Student: The target is the CRM domain-containing protein.

Target sequence: MSLTSKQRAFLNSQAHTLKPIIQIGKNGLNDQIKTSVRQALDARELIKVTLLQNTDENIHEVAEILEEEIGVDTVQKIGRILILFKQSSKKENRKISKKVKEI

Starting minibinder: SEDFYVVLFDMLEAVMDVFEKPEKREEIRKLIIKAAGKLSKKDAKKLKNASDEDFMETVLQIFLAGGDKKLVEEVYKEAKKLQ

The two are predicted to dock like this:
């Protein structure tokens, strides 16, 4: 995906205080989690996802799958935390993506 | 559908906010377990057996699968009261 360095820095600053509302544990990156990611991004555009200690998932592979299947932008991967961005399909939810466009 | 997901993630955030507080954790656990019981006895038992580490993932799994927007709204309001 094509986020610039400045856009990425902005998104990271917005993500700092987010709670990781999606957590990936021993059941891994299953269809319910993929649905959750898709719907959470459509509602919020920027989310924090945490891979729990008990997961067998690799963060790089998770990010790649979500990029390929859902079309997310991976803003950052740090430790077990994945920060994801995607413009909402709903104009009323496009608060963060509206600002990203200005950068 | 779309309204459901907005309320679902708002509920999850409110529950997580309470759950992070050790002094309120047991109270929110009891609230969520009771609500899951309205979906099924099996779901309530699954939450009872969930560790603190697995709790929030299990809540998402159950209430996403349950698809009951009114129940999610109810849980959201109750969790907000505990904040």
């Amino acid at each position: 995906m094509s986020l610039t360095s400045k856009q990425r820095a902005f998104l990271n600053s917005q993500a700092h205080t987010l709670k990781p509302i999606i957590q990936i544990g021993k059941n891994g990156l299953n269809d319910q989690i993929k649905t959750s990611v898709r719907q959470a991004l459509d509602a919020r555009e920027l989310i924090k996802v945490t891979l729990l200690q008990n997961t067998d998932e690799n963060i790089h592979e998770v990010a790649e799958i979500l990029e390929e299947e859902i079309g997310v932008d991976t803003v950052q991967k740090i430790g077990r935390i994945l920060i994801l961005f995607k413009q909402s399909s709903k104009k009323e939810n496009r608060k963060i993506s509206k600002k990203v466009k200005e950068i | 559908s779309e309204d459901f997901y907005v309320v679902l993630f708002d509920m999850l955030e409110a529950v997580m906010d309470v759950f992070e507080k050790p002094e309120k954790r047991e109270e929110i656990r009891k609230l969520i377990i009771k609500a899951a019981g309205k979906l099924s006895k099996k779901d309530a038992k699954k939450l009872k057996n969930a560790s603190d580490e697995d709790f929030m993932e299990t809540v998402l799994q159950i209430f996403l699968a349950g698809g009951d927007k009114k129940l999610v709204e109810e849980v959201y309001k109750e969790a907000k009261k505990l904040q």

All structures and binding effects discussed here are inferred by computation, not observed in experiments.

Should the binder substitution E13A go into the affinity-maturation round?

Tutor: No; it is predicted to undermine binding. Glu13, in the binder's first helix, rests against target Lys19 and forms a salt bridge with target Arg44. Alanine only grazes the target's Lys19 and Ile21, and losing the charge pair is the likely cost. The starting design remains the parent sequence, on which candidates are built until one improves on it.

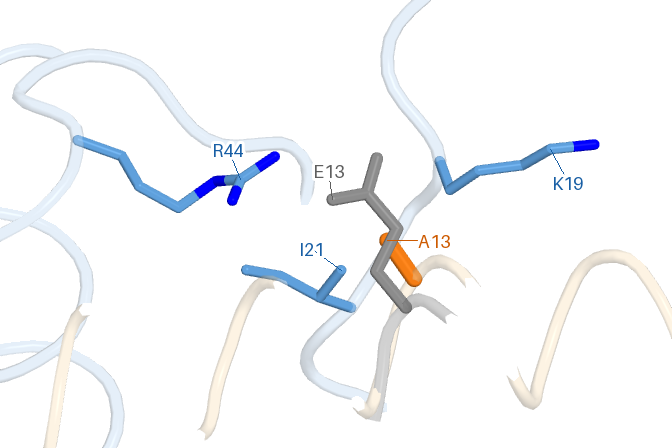
E13A is shown with the old side chain in gray, the new one in orange, and target Lys19, Ile21 and Arg44 in blue. The close-ups each come from a single predicted structure, whose polar contacts are dashed; the text counts only contacts that most of the models share.

Student: Is binding lost with E13Q?

Tutor: Yes, predicted binding declines sharply. Glutamine lies against target Ile21 but gives up the contacts with target Lys19 and Arg44. It is nearly glutamate's size, which suggests that charge matters here. The contacts do not explain why it fares worse than alanine.

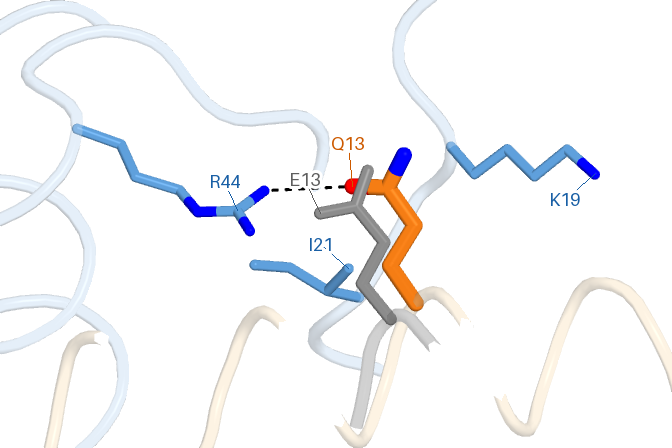
E13Q is shown beside target Lys19, Ile21 and Arg44.

Student: If we make M16Q and E57Q together, do we lose affinity?

Tutor: Yes, computed affinity falls steeply. In the parent sequence, Met16 in helix 1 touches target Lys19 and Pro20, while Glu57 in helix 4 hydrogen-bonds to the backbone of target Gly25. This candidate cannot be placed reliably on the target, so its new contacts are unknown, and neither substitution can be blamed alone.

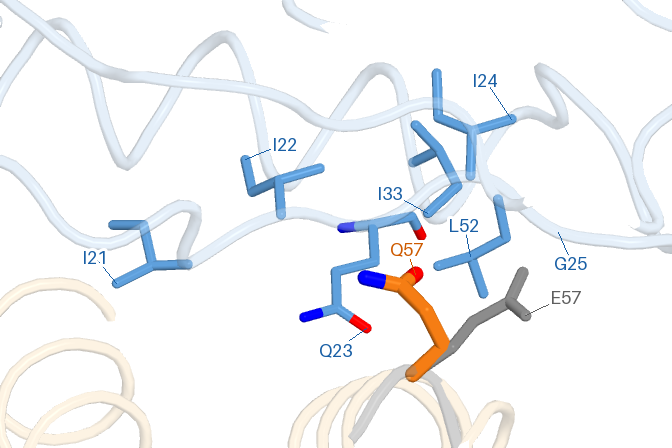
E57Q, with the candidate laid onto the parent's pose, is shown near target Gln23, Gly25 and Ile33.

Student: Does Q61L make the binder stick better to the target?

Tutor: Yes, it improves modelled binding. Gln61 in helix 4 leans on target Gln32; leucine keeps that contact and also reaches target Ile33, whose nonpolar side chain plausibly prefers a nonpolar neighbour. Binder Leu60 also settles against target Ser36. Q61L joins the parent sequence.

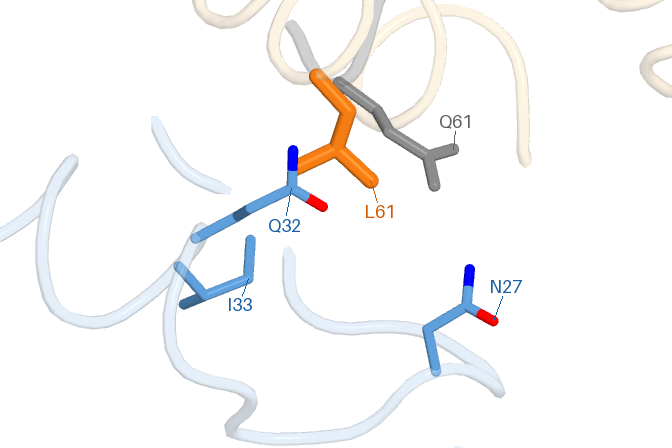
Q61L is shown with target Asn27, Gln32 and Ile33.

Student: Up, down, or flat: binding after E13W?

Tutor: Down, in the prediction. Tryptophan spreads over target Leu18, Lys19, Ile21 and Arg44, but cannot make glutamate's salt bridge to that arginine. Broader contact apparently does not make up for the missing charge.

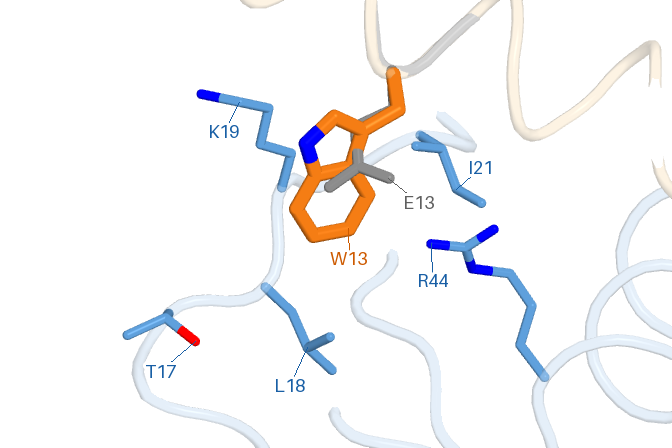
E13W is shown among target Leu18, Lys19, Ile21 and Arg44.

Student: Should Y5A with M56N go into the affinity-maturation round?

Tutor: Yes; the pair is predicted to boost binding. Ala5 in helix 1 keeps tyrosine's contact with target Gln39, and Asn56 in helix 4 only brushes target Gln23, as methionine did. Elsewhere, binder Asp3, Val6 and Leu12 gain contacts with target Lys90, Ala43 and Ile21, respectively, while some others disappear, including binder Phe9 with target Ser36. The helices may seat better, but neither substitution can take sole credit. Both enter the parent sequence.

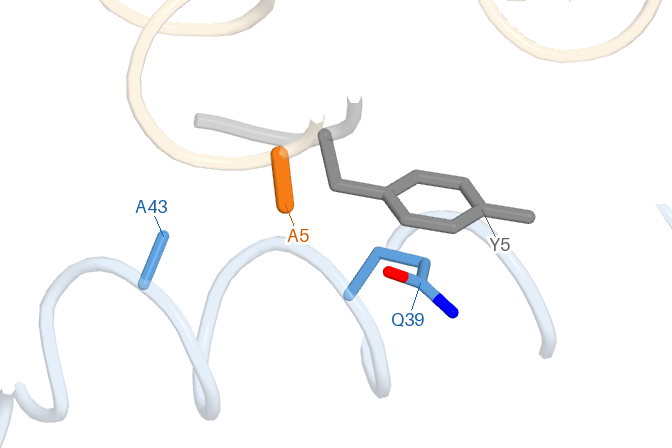
Y5A is shown beside target Gln39 and Ala43.

Student: Is binding lost with E57A?

Tutor: Yes, modelled binding declines greatly. Binder Glu57 fits against target Gln23 and Ile33 and hydrogen-bonds to the backbone of target Gly25. Alanine merely skims the target's Gln32, Ile33 and Ser36. The binder shifts, gaining contacts through Glu53 while its Asp3 and Val6 lose their partners, so Glu57 seems to help hold it in register.

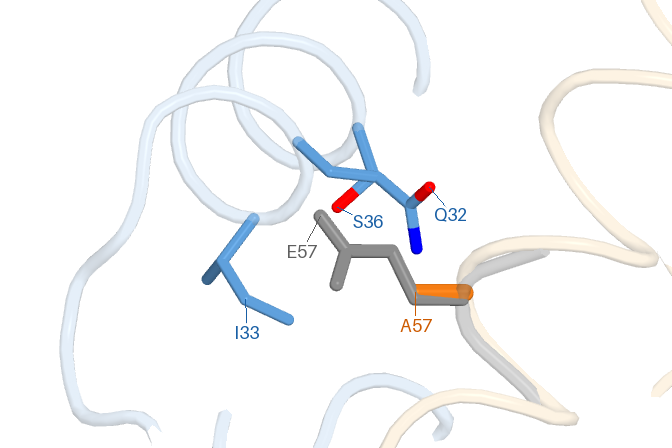
E57A, with the old binder laid onto the new pose, is shown near target Gln32, Ile33 and Ser36.

Student: If we make E57Q alone, do we lose affinity?

Tutor: No, predicted affinity is kept. Glutamine still fits against target Gln23 and Ile33, and bonds to the backbone of Gln23 instead of Gly25. Reach and hydrogen bonding thus appear more important than charge. This casts suspicion on M16Q in the earlier pair, although that candidate has a different parent. With no gain, Glu57 stays.

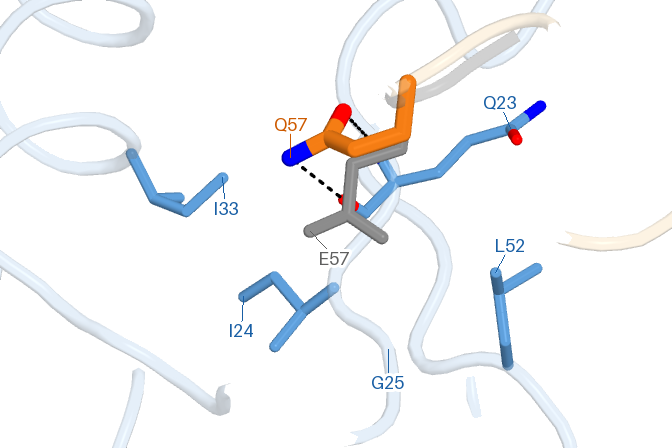
E57Q is shown with target Gln23, Gly25 and Ile33.

Student: Does E53Y give the binder a better grip?

Tutor: No, it makes computed binding worse. Glu53 in helix 4 touches target Asn54 and hydrogen-bonds to its backbone. Tyrosine contacts target Leu52 and Asn54 and bonds to the backbone of target Gln53, but binder Met16 loses target Pro20. Accommodating the ring may disturb the fit elsewhere.

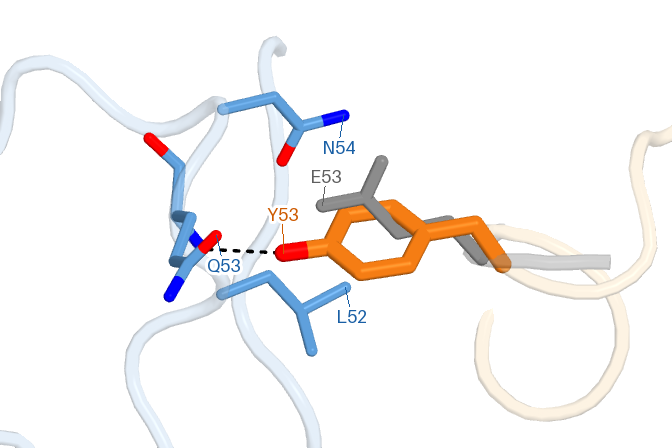
E53Y is shown beside target Leu52, Gln53 and Asn54.

Student: After V6I, is binding up, down, or flat?

Tutor: Flat, as modelled. Both side chains reach from helix 1 to target Ala43, so there seems to be room for the extra carbon. Binder Asp3 loses some contact with target Lys90, at no evident cost. The parent sequence keeps valine.

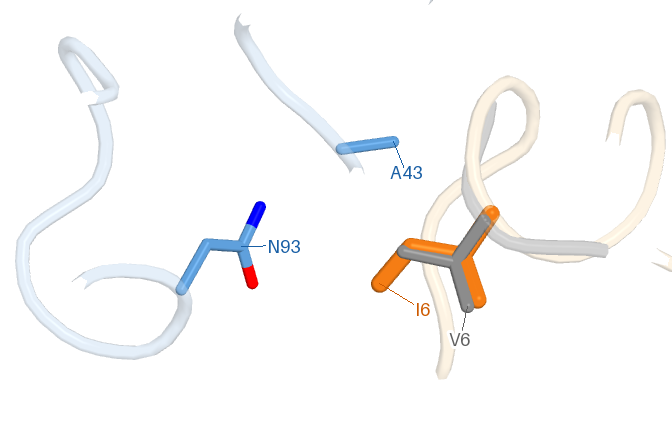
V6I is shown near target Ala43 and Asn93.

Student: Does E57K belong in the affinity-maturation round?

Tutor: No; it is expected to weaken binding. Lysine lies along target Gln23 and Gly25 but lacks glutamate's backbone hydrogen bond and its contact with target Ile33. Binder Asp54 also loses its salt bridge to target Lys26. Length alone seems insufficient, since glutamate and glutamine both also bond to the target's backbone.

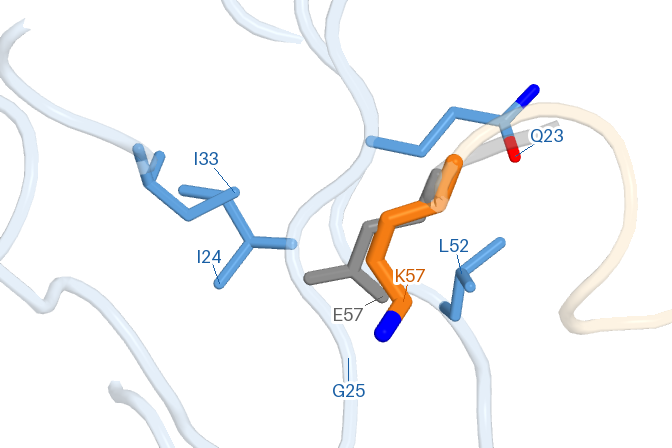
E57K is shown with target Gln23, Gly25 and Ile33.

Student: Is binding lost with N56Q?

Tutor: Yes, the predicted decline is large. Binder Asn56 hardly reaches target Gln23, whereas glutamine hydrogen-bonds to it and to the backbone of target Pro20 and Ile21. However, binder Phe9 loses target Ile22, and binder Leu12 loses target Ile21. The new polar bonds may come at the expense of more valuable nonpolar packing.

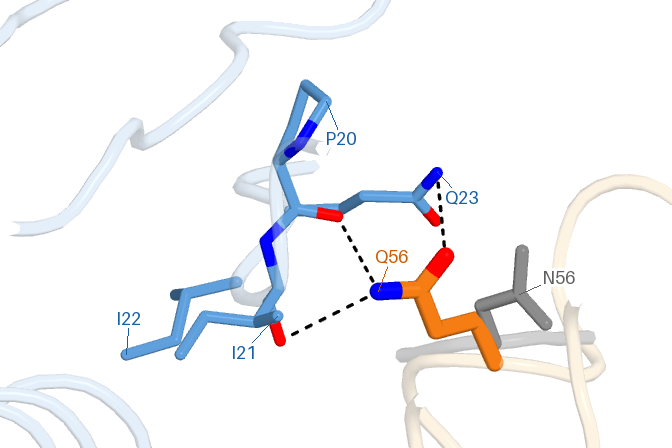
N56Q is shown alongside target Pro20, Ile21, Ile22 and Gln23.

Student: If we make D3P and E53G, do we lose affinity?

Tutor: Yes, modelled affinity falls a long way. Asp3 in helix 1 has a salt bridge to target Lys90 and a hydrogen bond to target Asn93; proline keeps neither. Binder Gly53 gives up glutamate's hold on target Asn54, and binder Asp54 loses its bridge to target Lys26. Both new residues can also destabilize helices, and their effects cannot be separated here.

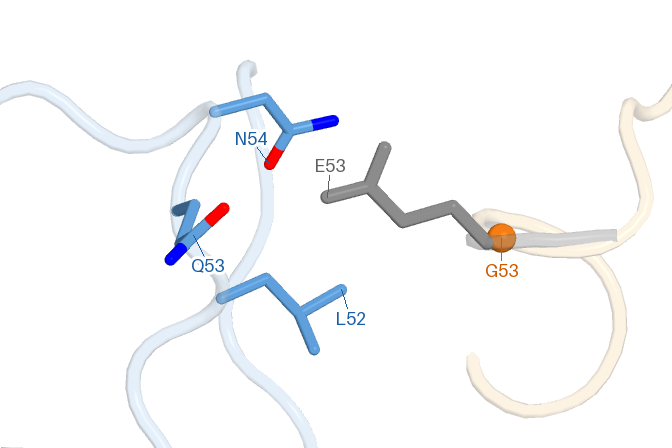
E53G is shown beside target Leu52, Gln53 and Asn54.

Student: Does D43Y help the binder stick?

Tutor: No, predicted binding is worse. This position is in binder helix 3, where neither aspartate nor tyrosine makes lasting contact with the target. The contacts do not explain the result.

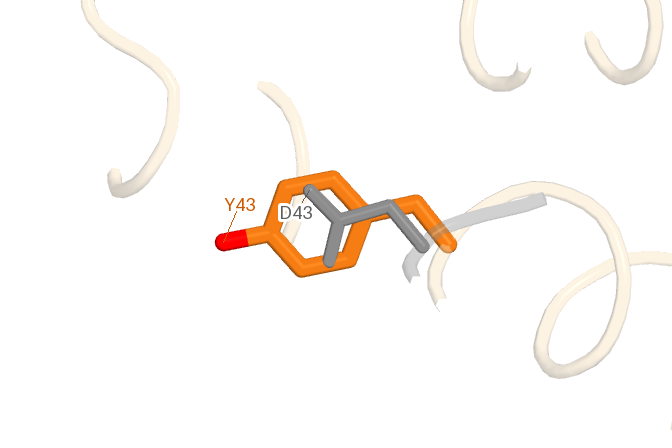
D43Y is shown with no target residue close enough to be drawn.

Student: Up, down, or flat: binding after D3L?

Tutor: Far down, by the computation. Leucine loses aspartate's links to target Lys90 and Asn93 and finds no stable partner. New contacts elsewhere, such as binder Glu2 with target Lys90, do not compensate. This single substitution suggests that aspartate's polar interactions matter in this parent sequence.

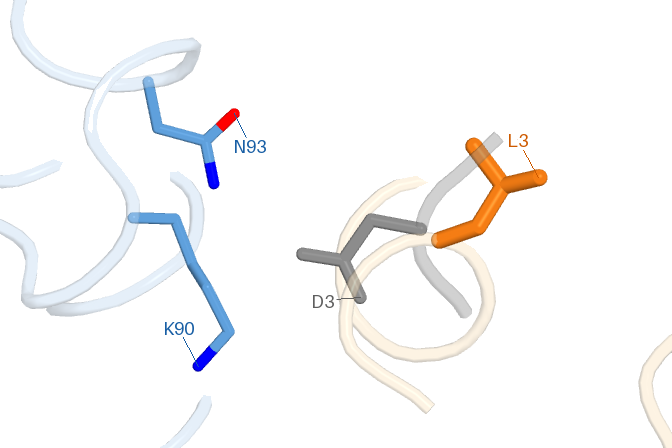
D3L is shown near target Lys90 and Asn93.

Student: Should D10P go forward into affinity maturation?

Tutor: No; it is predicted to undermine binding severely. Binder Asp10 forms a salt bridge with target Arg44, which proline scarcely reaches. Proline also lacks the backbone hydrogen that a helix uses and may distort helix 1. That would fit the binder's Asp3 and Val6 letting go of target Lys90 and Ala43.

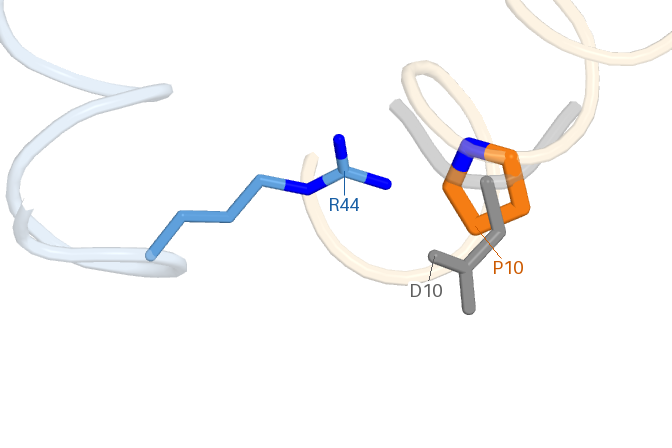
D10P is shown beside target Arg44.

Student: Is binding lost with E20D?

Tutor: No, it is preserved in the prediction. Either acid at this helix 1 position forms a salt bridge with target Lys19, whose flexible side chain probably accommodates the shorter partner. The parent sequence keeps Glu20.

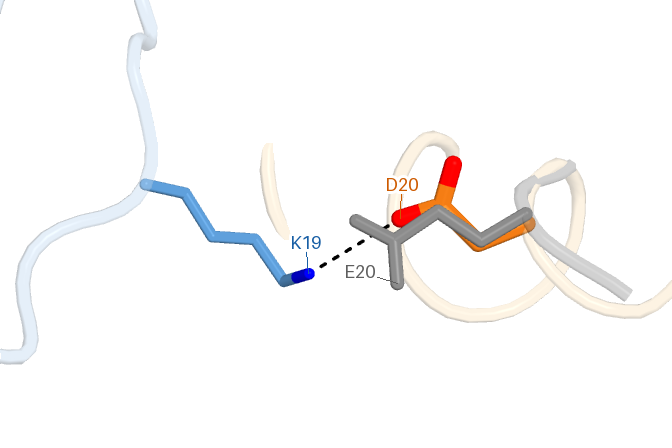
E20D is shown with target Lys19.

Student: If we make D54E and L60Q, do we lose affinity?

Tutor: Yes, computed affinity drops heavily. In helix 4, Glu54 keeps aspartate's salt bridge to target Lys26 but loses the hydrogen bond to target Asn54. Binder Gln60 touches target Ile22, whereas leucine meets target Ser36. Binder Leu12 and Glu57 also lose target Ile21 and Ile33, respectively. Either substitution, or both, could be upsetting the fit.

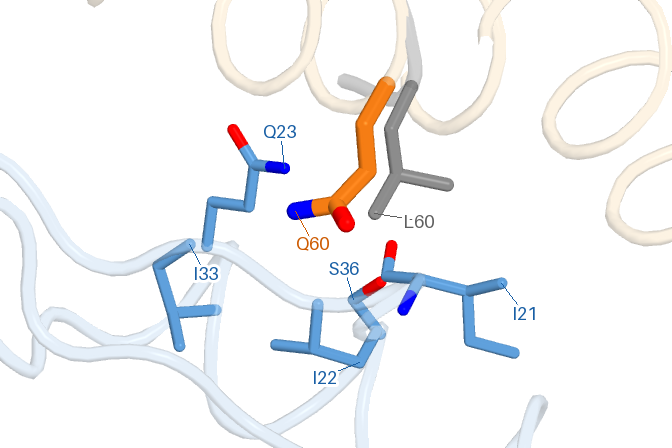
L60Q is shown among target Ile22, Ile33 and Ser36.

Student: Does L60N make the binder hold the target better?

Tutor: Yes, it improves predicted binding. Leucine simply rests against target Ser36, while asparagine hydrogen-bonds to it. Binder Phe9, Glu57 and Leu64 gain contacts with target Ser36, Ile24 and Gln39, respectively, though binder Asp17 loses some contact with target Lys19. The short amide seems well matched to the serine's hydroxyl; the longer glutamine in the previous candidate makes no such bond. L60N joins the parent sequence.

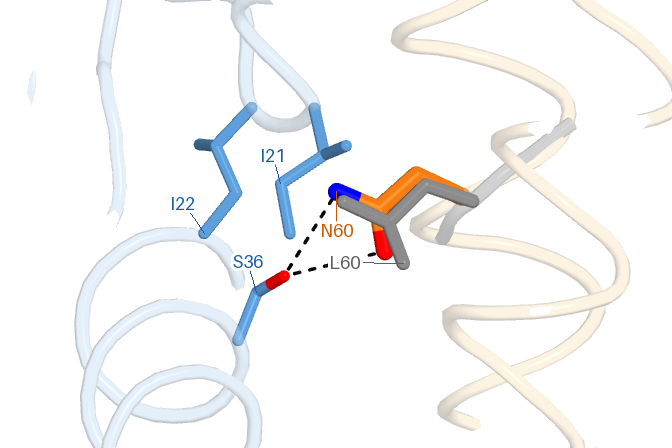
L60N is shown beside target Ile21, Ile22 and Ser36.

Student: Which candidate ranks best overall?

Tutor: The one carrying Y5A, M56N, L60N and Q61L. It is predicted to bind far better than the starting design, and its interface is modelled with confidence.

Final sequence: SEDFAVVLFDMLEAVMDVFEKPEKREEIRKLIIKAAGKLSKKDAKKLKNASDEDFNETVNLIFLAGGDKKLVEEVYKEAKKLQ

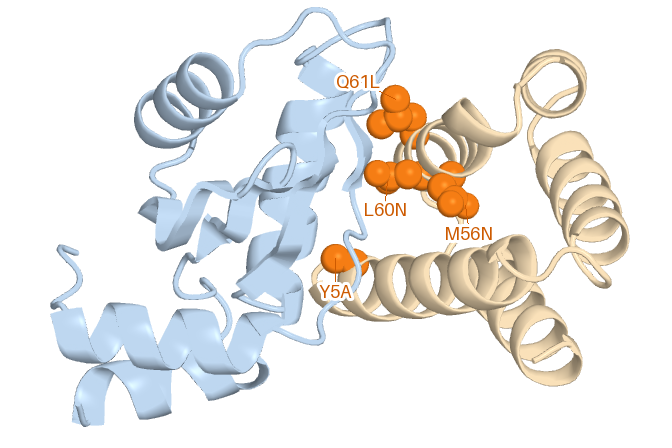
The whole final complex is shown with the target in pale blue, the binder in pale orange, and side chains that differ from the start as orange spheres.

Student: What does this target want from a binder?

Tutor: The predictions favor an interface carried by helices 1 and 4. On helix 1, acids meet the target's positive charges: binder Asp10 and Glu13 pair with Arg44, and binder Asp17 and Glu20 with Lys19, with either acid serving at position 20. Binder Phe9 covers the target patch around Ile21, Ile22 and Ala40, flanked by the binder's Met16 and a valine or isoleucine at position 6. Binder Asp3 is also favored over the replacements tried, although it is not among the final design's main contacts.

On helix 4, they favor glutamate or glutamine at position 57 to bond with the target's backbone, asparagine at 60 for target Ser36, and leucine at 61 for target Gln32 and Ile33. Binder Glu53 and Asp54 engage target Asn54, Asp54 also pairs with target Lys26, and binder Leu64 extends the packing. The binder's Ala5 and Asn56 are supported as a pair.

The predictions argue against removing the charge at binder position 13, putting proline in helix 1, using alanine or lysine at 57, or placing tyrosine at 43 or 53. They also caution against enlarging a side chain just to add contacts: E13W and N56Q both touch more of the target, yet give up existing interactions and are predicted to bind less well.